# Side-chain changes in a minibinder against a tetratricopeptide repeat protein

The target is a tetratricopeptide repeat protein.

Target sequence: MSEERRRGVDLFNEAWRLMETREDDDRLLHIAHASRYHWGEAEECKPENLARGEWQVSRVYTVLGRAEPAIWHAQRCLGHCEQNGIGDWDLAYGYEALARAHALAGNGEAAEWKSKAREAGDAIADPEGREHFDEDFATL

Starting binder sequence: GKKRRIRLRGYIRQEDDGEVTVRVQGRMFYYPVKSNGISKEEMLEVVEEVEDFLREAYKAEVSADTSEILNSDDPYAARVTFTVTIEEEEDDD

Modelled complex:
């Protein structure tokens, strides 16, 4: 594993911890963005890594109550999926992120994204992945 | 009951690029693995890190049922069940 990828991974895992503790929201935001940056700089970076990085940044903004950036980064997550033919788990979460971010915004688009997320979630091939997605989907 | 228990399922998997992921509560964690397949020791190390995360998140006692890890023949994936034990105020009165 390259140095850049190691930094991206370590910060990605730490962002989950800070999102749960909420002990330092400014730090949480910085490390989520830094994680996404380091994923992109890694020689072995895959499009799925970028999609998942954008998904985490979107979730961070959602828990911070910032709808516009949450939508923006959810769109980037979905964009990576569409541009690279990524389906299954990652596509479902792209739709989930959009549904969640638009619900936060209260702008009326959430229902359509939720419908897309349901359909893509039902199509997840791995039963364990489908179960975990369904747990997240239930919170929409 | 004076204690409240929450059970959370985790799923450990080696991805196509050799990295290990753990999924729990819709969270995905990444851990490096140097070899093809995940040793039981590596799986238990990953479980311990997730336990630490859950302890922080719930401010609670956390344990893991690793019997499915030990009983699995699959070197690429395993299930684990985490139990979060929360002390209720009603325990004292």
């Amino acid at each position: 594993m390259s140095e850049e990828r190691r930094r991206g991974v370590d910060l990605f895992n730490e962002a989950w911890r800070l999102m749960e503790t909420r002990e330092d929201d400014d730090r949480l935001l910085h490390i989520a963005h830094a994680s996404r940056y380091h994923w992109g700089e890694a020689e072995e970076c895959k499009p799925e890594n970028l999609a998942r990085g954008e998904w985490q940044v979107s979730r961070v903004y959602t828990v911070l109550g910032r709808a516009e950036p949450a939508i923006w980064h959810a769109q980037r997550c979905l964009g990576h999926c569409e541009q690279n033919g990524i389906g299954d788990w990652d596509l479902a979460y792209g739709y989930e992120a959009l549904a969640r971010a638009h619900a936060l915004a209260g702008n009326g688009e959430a229902a359509e994204w939720k419908s897309k997320a349901r359909e893509a979630g039902d199509a997840i091939a791995d039963p364990e992945g489908r179960e975990h997605f369904d747990e997240d989907f239930a919170t929409l | 009951g004076k204690k409240r228990r929450i059970r959370l399922r985790g799923y450990i998997r080696q991805e196509d690029d050799g990295e290990v992921t753990v999924r729990v509560q819709g969270r995905m964690f990444y851990y490096p693995v140097k070899s093809n397949g995940i040793s039981k020791e590596e799986m238990l190390e990953v479980v311990e890190e997730v336990e630490d995360f859950l302890r922080e998140a719930y401010k609670a006692e956390v344990s893991a049922d690793t019997s499915e890890i030990l009983n699995s023949d699959d070197p690429y994936a395993a299930r684990v069940t985490f139990t979060v034990t929360i002390e209720e105020e009603e325990d004292d009165d």

Every structure and every effect on binding described here comes from computation, not from experiment.

## Arg23Ala/Met28Lys

If we introduce Arg23Ala/Met28Lys, should we expect the binder to improve?

Result: No, expect a decline. The starting design remains the incumbent, the best design so far.

Binder Arg23, on strand 2, rests against target Trp89 and His132. Binder Met28, on strand 3, touches target Arg52 and Trp89 and makes a backbone hydrogen bond to Trp16. The variant cannot be placed reliably on the target. Lost packing is a plausible cause, but neither change can be blamed alone.

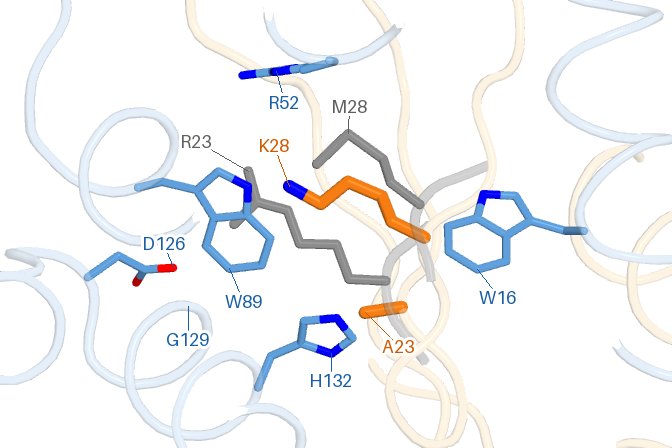
Arg23Ala/Met28Lys, with old side chains gray, new ones orange and target residues blue, including Trp16, Arg52, Trp89 and His132. Only one of the repeated predictions is pictured each time, with dashes for its possible hydrogen bonds; the discussion ignores those that don't recur across predictions.

## Gln25Leu/Phe29Gln

Would Gln25Leu/Phe29Gln count as affinity-maturing?

Result: No, it is predicted to erode affinity. The incumbent stays.

The binder's loop residue Gln25 only grazes target His132, Glu135 and Asp136, while its Phe29, on strand 3, lies against target Asn13 and Trp16. No trustworthy pose emerges for the variant. A polar glutamine may cover the tryptophan poorly, though the two changes are not tested separately.

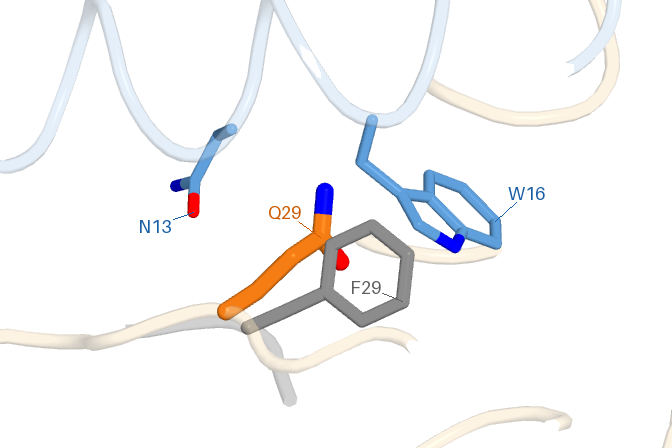
Phe29Gln beside target Asn13 and Trp16.

## Glu56Asp

Would the Glu56Asp variant lose its grip on the target?

Result: No, its predicted grip stays about the same. The change is not kept.

Binder Glu56, on the helix, forms a salt bridge with target Arg17 but sits near the like charge of target Glu23. The shorter aspartate keeps the bridge and avoids that neighbor, apparently to little benefit.

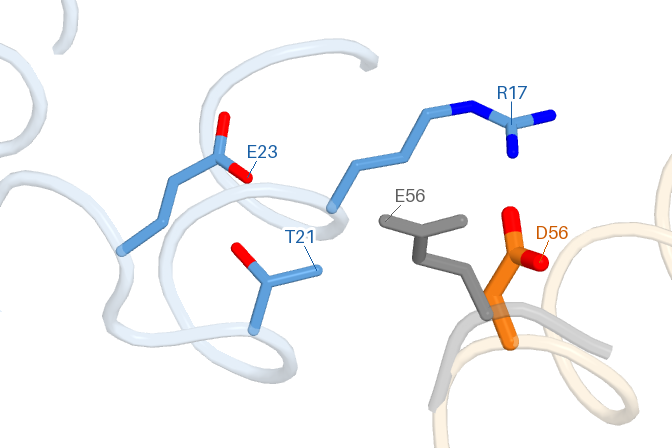
Glu56Asp with target Arg17, Thr21 and Glu23.

## Arg9His

Say we engineer Arg9His into the binder. Gain, loss, or no real change in binding?

Result: No real change is predicted. The incumbent stays.

Binder Arg9, on strand 1, lies against target Glu131 and pairs with its charge. Histidine gives up both contacts and merely brushes target His132. In this design, the salt bridge appears dispensable.

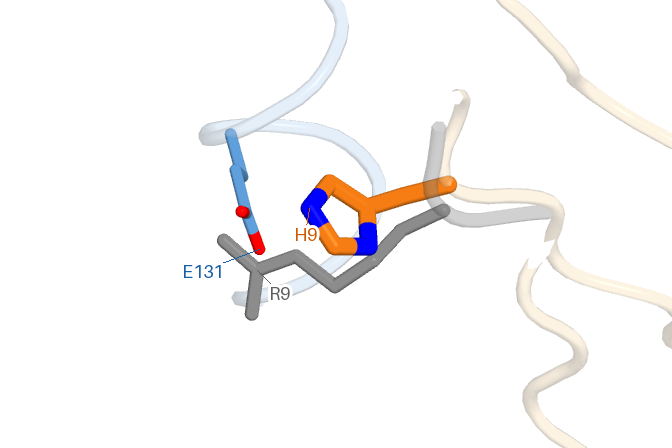
Arg9His beside target Glu131.

## Arg27Met

In what direction, if any, would Arg27Met move binding?

Result: Upward, by a large predicted margin. This variant becomes the incumbent.

Binder Arg27, on strand 3, leans on target Trp16 and forms a salt bridge with Glu20. Methionine keeps only the tryptophan contact, while the neighboring binder Met28 gains packing against target Phe12 and Trp55. A flexible, uncharged side chain probably lets the strand settle more closely onto this aromatic patch, outweighing the lost charge pair.

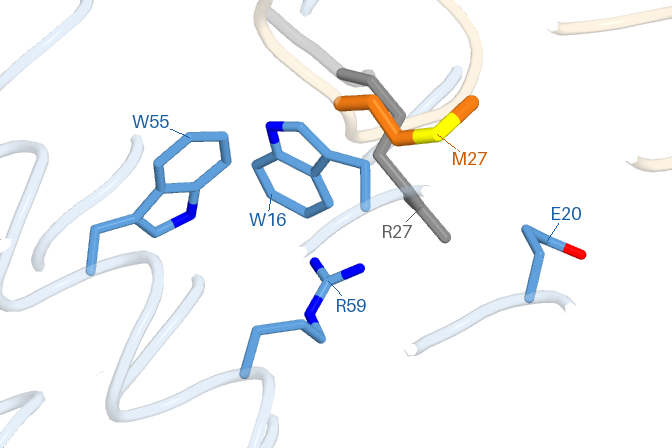
Arg27Met with target Trp16, Glu20, Trp55 and Arg59.

## Arg9Tyr

If Arg9Tyr goes into the binder, is the complex more or less stable?

Result: Much less stable, by prediction. Arg9 is retained.

In the incumbent, binder Arg9 rests against target Glu135, and tyrosine does the same. Elsewhere, binder Met28 loses contact with target Trp55. A bulky, neutral ring may suit this acidic region poorly, but the smaller histidine is tolerated in the starting design, and the contacts do not explain so large a drop.

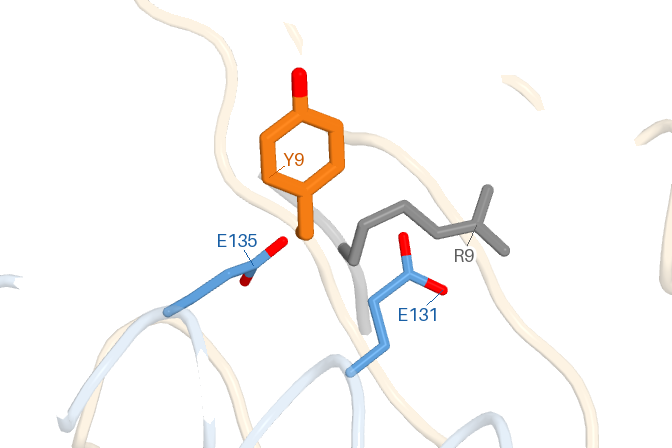
Arg9Tyr beside target Glu131 and Glu135.

## Phe29Tyr/Ala57Arg

Should we expect Phe29Tyr/Ala57Arg to improve the binder?

Result: No, expect a steep decline. Neither change is kept.

On the binder's helix, Ala57 scarcely reaches target Glu20, whereas arginine packs against it and adds a salt bridge. Binder Tyr29, however, keeps phenylalanine's contact with target Asn13 but not with Trp16, and binder Met28 loses target Trp55. The lost aromatic packing may outweigh the new bridge, although either change could be responsible.

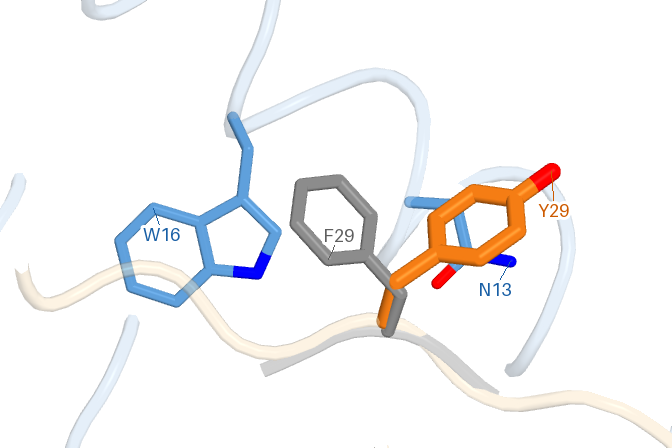
Phe29Tyr beside target Asn13 and Trp16.

## Arg13Lys/Gly18Asn

Would Arg13Lys/Gly18Asn be considered affinity-maturing?

Result: Yes, it is predicted to mature affinity. Both changes join Met27 in the new incumbent.

Binder Arg13, on strand 1, sits near the like charge of target Arg52. Lysine avoids that encounter and lightly touches target Asp126. Binder position 18, in a loop, makes no lasting target contact as either glycine or asparagine.

Elsewhere, binder Tyr11 gains packing against target Asp126, and binder Arg9 and Asp16 gain salt bridges to target Glu131 and Lys46, while binder Arg79 and Asp17 lose contacts with those two residues. Relief of repulsion is a reasonable explanation, but neither change is isolated.

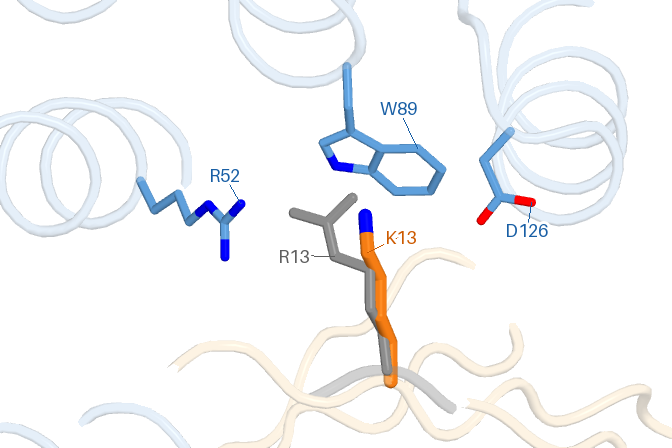
Arg13Lys with target Arg52, Trp89 and Asp126.

## Gly26Asp

If the Gly26Asp variant were made, would it lose grip on the target?

Result: Yes, its modelled grip loosens greatly. The incumbent stays.

Binder Gly26, in the loop before strand 3, skims target Trp16, Trp55, Arg59 and Asp136. Aspartate gains packing and a backbone hydrogen bond with Trp16 but brings its negative charge close to Asp136. Binder Tyr58 also loses target Glu20. Repulsion, or the loss of glycine's backbone freedom, probably costs more than the new contacts return.

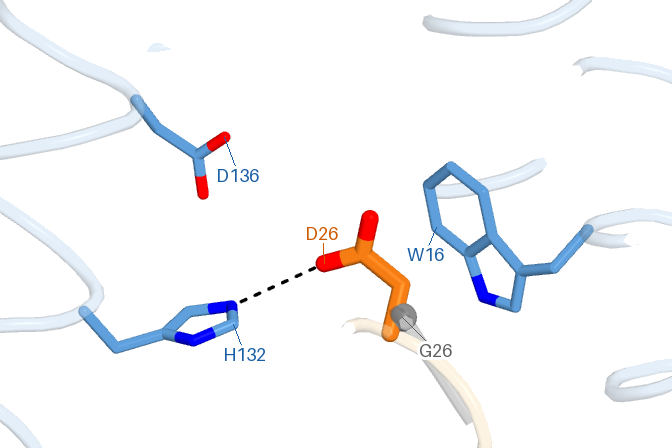
Gly26Asp near target Trp16, His132 and Asp136, with the old binder laid onto the new pose.

## Glu19Asp

Say we put Glu19Asp into the binder. Gain, loss, or no real change?

Result: A predicted loss. Glu19 is retained.

Binder Glu19, on strand 2, lies along target Met1 and Arg5 and forms a salt bridge with the latter. Aspartate, one carbon shorter, keeps the bridge but loses the packing. Reach therefore seems to matter here, although contacts also shift elsewhere, including a lost bridge from binder Arg9 to target Glu135.

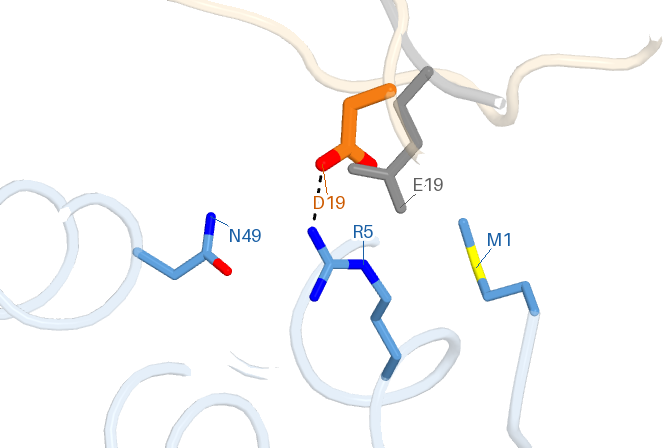
Glu19Asp with target Met1, Arg5 and Asn49.

## Glu15Phe

Which way, if any, would Glu15Phe move binding?

Result: Sharply downward, in the prediction. The incumbent stays.

Binder Glu15, on strand 1, forms a salt bridge with target Arg52. Phenylalanine lies against target Lys46 and Arg52 but balances neither charge. This basic patch appears to need an acidic partner more than added nonpolar surface.

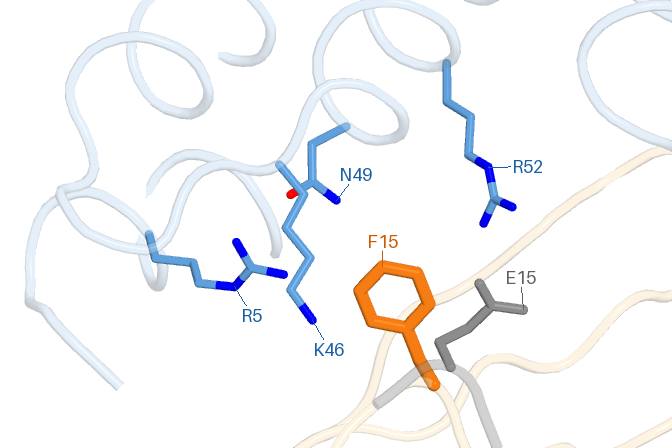
Glu15Phe with target Arg5, Lys46, Asn49 and Arg52.

## Ala57Tyr

With Ala57Tyr in the binder, would the complex be more or less stable?

Result: Less stable, as modelled. Ala57 is retained.

In this incumbent, binder Ala57 sits against target Glu20. Tyrosine spreads across target Trp16, Arg17 and Glu20 and hydrogen-bonds to the glutamate, but the adjacent binder Tyr58 loses its own contact there. Despite touching more of the target, the large ring may crowd the binder's helix out of position.

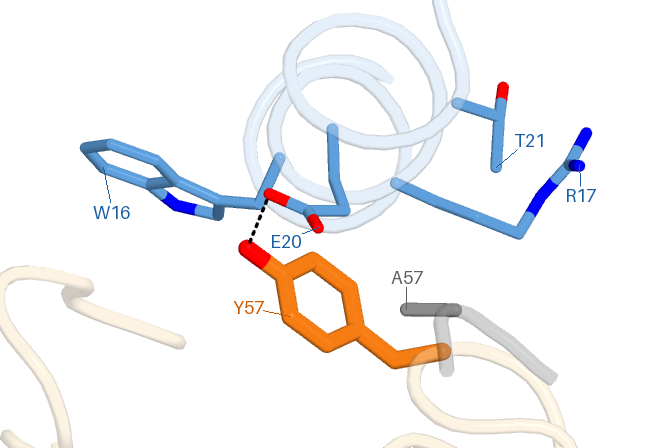
Ala57Tyr with target Trp16, Arg17, Glu20 and Thr21.

## Met27Ile

If we introduce Met27Ile, should we expect an improvement?

Result: No, expect a large decline. Met27 is retained.

Both side chains touch target Trp16. With isoleucine, however, binder Met28 loses target Phe12, and binder Tyr11 loses its packing and hydrogen bond with target Asp126. Isoleucine branches next to the backbone and may seat the sheet differently, which suggests that nonpolar character alone is not enough here.

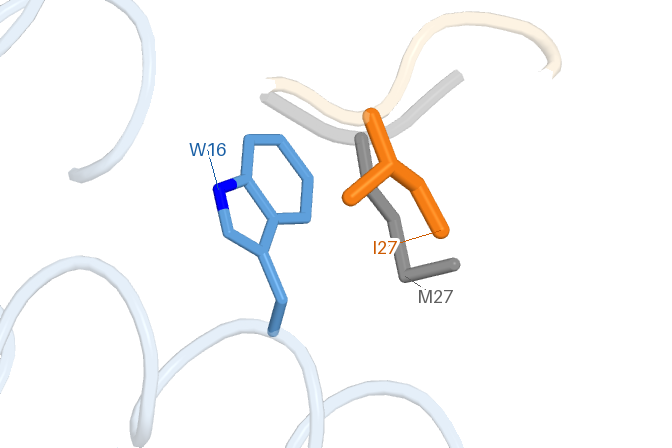
Met27Ile beside target Trp16.

## Phe29Leu

Is Phe29Leu an affinity-maturing change?

Result: Yes, predicted affinity improves. Leu29 is carried into the new incumbent.

On the binder's strand 3, leucine meets target Asn13 and Trp16 just as phenylalanine does, so an aromatic ring is not required. The smaller nonpolar side chain may fit more comfortably. The contacts themselves do not explain the gain, since the only addition puts binder Lys59 near the like charge of target Arg17.

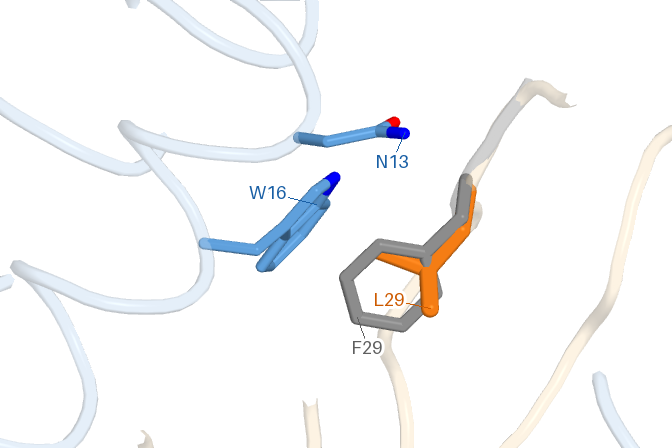
Phe29Leu beside target Asn13 and Trp16.

## Tyr30Trp

Would a Tyr30Trp variant lose its hold on the target?

Result: No, its computed hold is about the same. The incumbent stays.

Binder Tyr30, on strand 3, nestles against target Val9, Phe12 and Trp39, with a backbone hydrogen bond to Asn13. Tryptophan preserves all of this but drops tyrosine's hydrogen bond to target Arg52, and binder Lys13 loses a salt bridge to target Asp126. Either the aromatic packing matters most, or the larger ring offsets the losses.

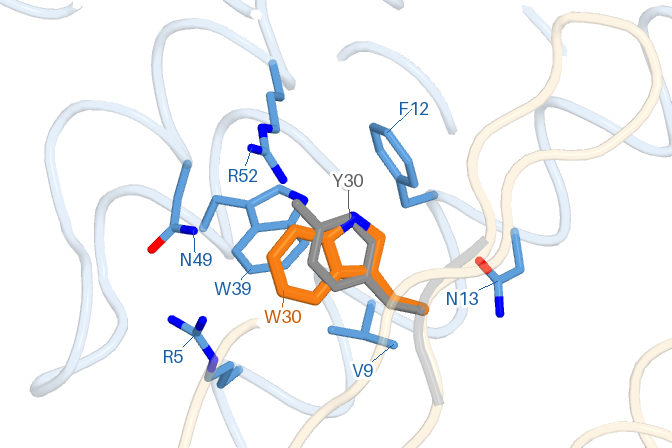
Tyr30Trp among target residues including Val9, Phe12, Asn13, Trp39 and Arg52.

## Glu56Lys/Ala78Asp

Say we engineer in Glu56Lys/Ala78Asp. Gain, loss, or no real change in binding?

Result: A loss is predicted. Neither change is kept.

Binder position 56 only grazes target Arg17 and Thr21, as glutamate or lysine. Binder position 78, on strand 5, has no persistent target contact in either form. The salt bridge from binder Arg9 to target Glu135 disappears, but so does the unfavorable approach of binder Lys59 to target Arg17. These contacts leave the cause unresolved.

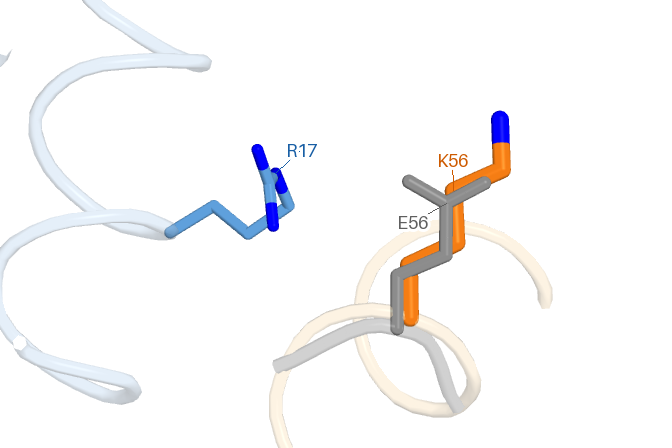
Glu56Lys beside target Arg17.

## Arg23His

In what direction, if any, would Arg23His move binding?

Result: Predicted binding stays about where it is. Arg23 is retained.

Binder Arg23 packs against target Trp89 and His132 while lying near the positive charge of target Arg52. Histidine keeps the packing without that like-charge pairing, so the repulsion seems to cost little.

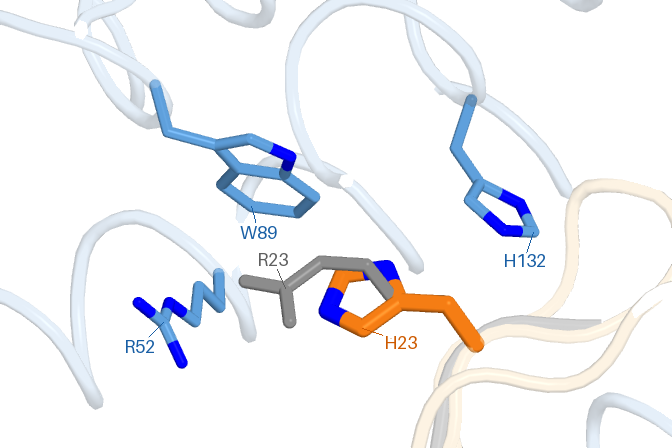
Arg23His with target Arg52, Trp89 and His132.

## Arg23Met

If Arg23Met goes into the binder, is the complex more or less stable?

Result: About equally stable, by prediction. The incumbent stays.

Methionine also removes the charge near target Arg52 and preserves contact with target Trp89 and His132. Three quite different side chains fare alike, which suggests that this binder position mainly supplies enough bulk to cover those rings.

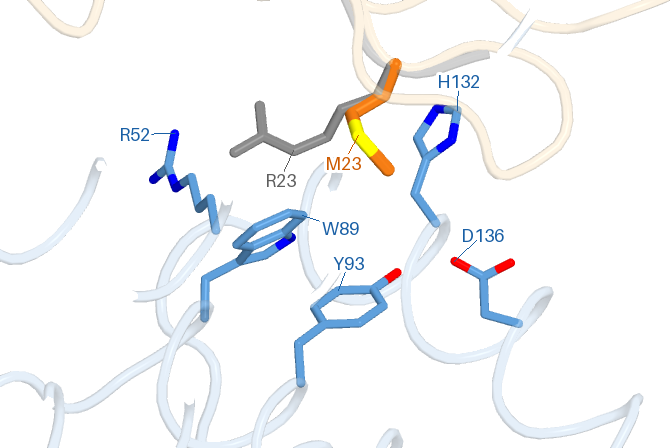
Arg23Met with target Arg52, Trp89, Tyr93, His132 and Asp136.

## The best design and what the target wants

The highest-ranked design carries Arg13Lys/Gly18Asn/Arg27Met/Phe29Leu. It is predicted to bind far better than the starting design, and its interface is modelled with confidence.

Final binder sequence: GKKRRIRLRGYIKQEDDNEVTVRVQGMMLYYPVKSNGISKEEMLEVVEEVEDFLREAYKAEVSADTSEILNSDDPYAARVTFTVTIEEEEDDD

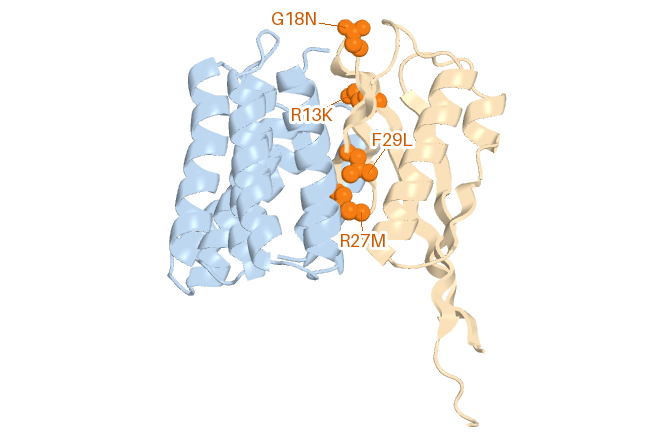
The whole final complex, with the target pale blue, the binder pale orange and side chains that differ from the start as orange spheres.

The predictions favor a largely nonpolar strand 3 laid across target Phe12, Asn13 and Trp16, secured by backbone hydrogen bonds from binder Met28 and Tyr30. On the binder, position 27 does best with flexible methionine, 29 with leucine, and 30 with either tyrosine or tryptophan. Position 23 covers target Trp89 and His132 about equally well as arginine, histidine or methionine. Along the binder's helix, Phe53, a small Ala57 and Tyr58 together meet target Trp16, Arg17 and Glu20.

Around this core, the predictions favor complementary charges. Binder Glu15, Asp16 and Glu19 pair with target Arg52, Lys46 and Arg5, respectively. Binder Arg9, Lys13 and Arg79 face the target's acidic stretch of Asp126, Glu128, Glu131 and Glu135.

The binder changes to avoid, as modelled, are isoleucine at 27, aspartate in place of Gly26 or Glu19, phenylalanine at 15, and tyrosine at 9 or 57. Polar replacements at 28 and 29 also look unfavorable, though they appear only in paired changes. Overall, the predictions reward side chains whose shape and charge suit their surroundings more than those that simply touch more of the target.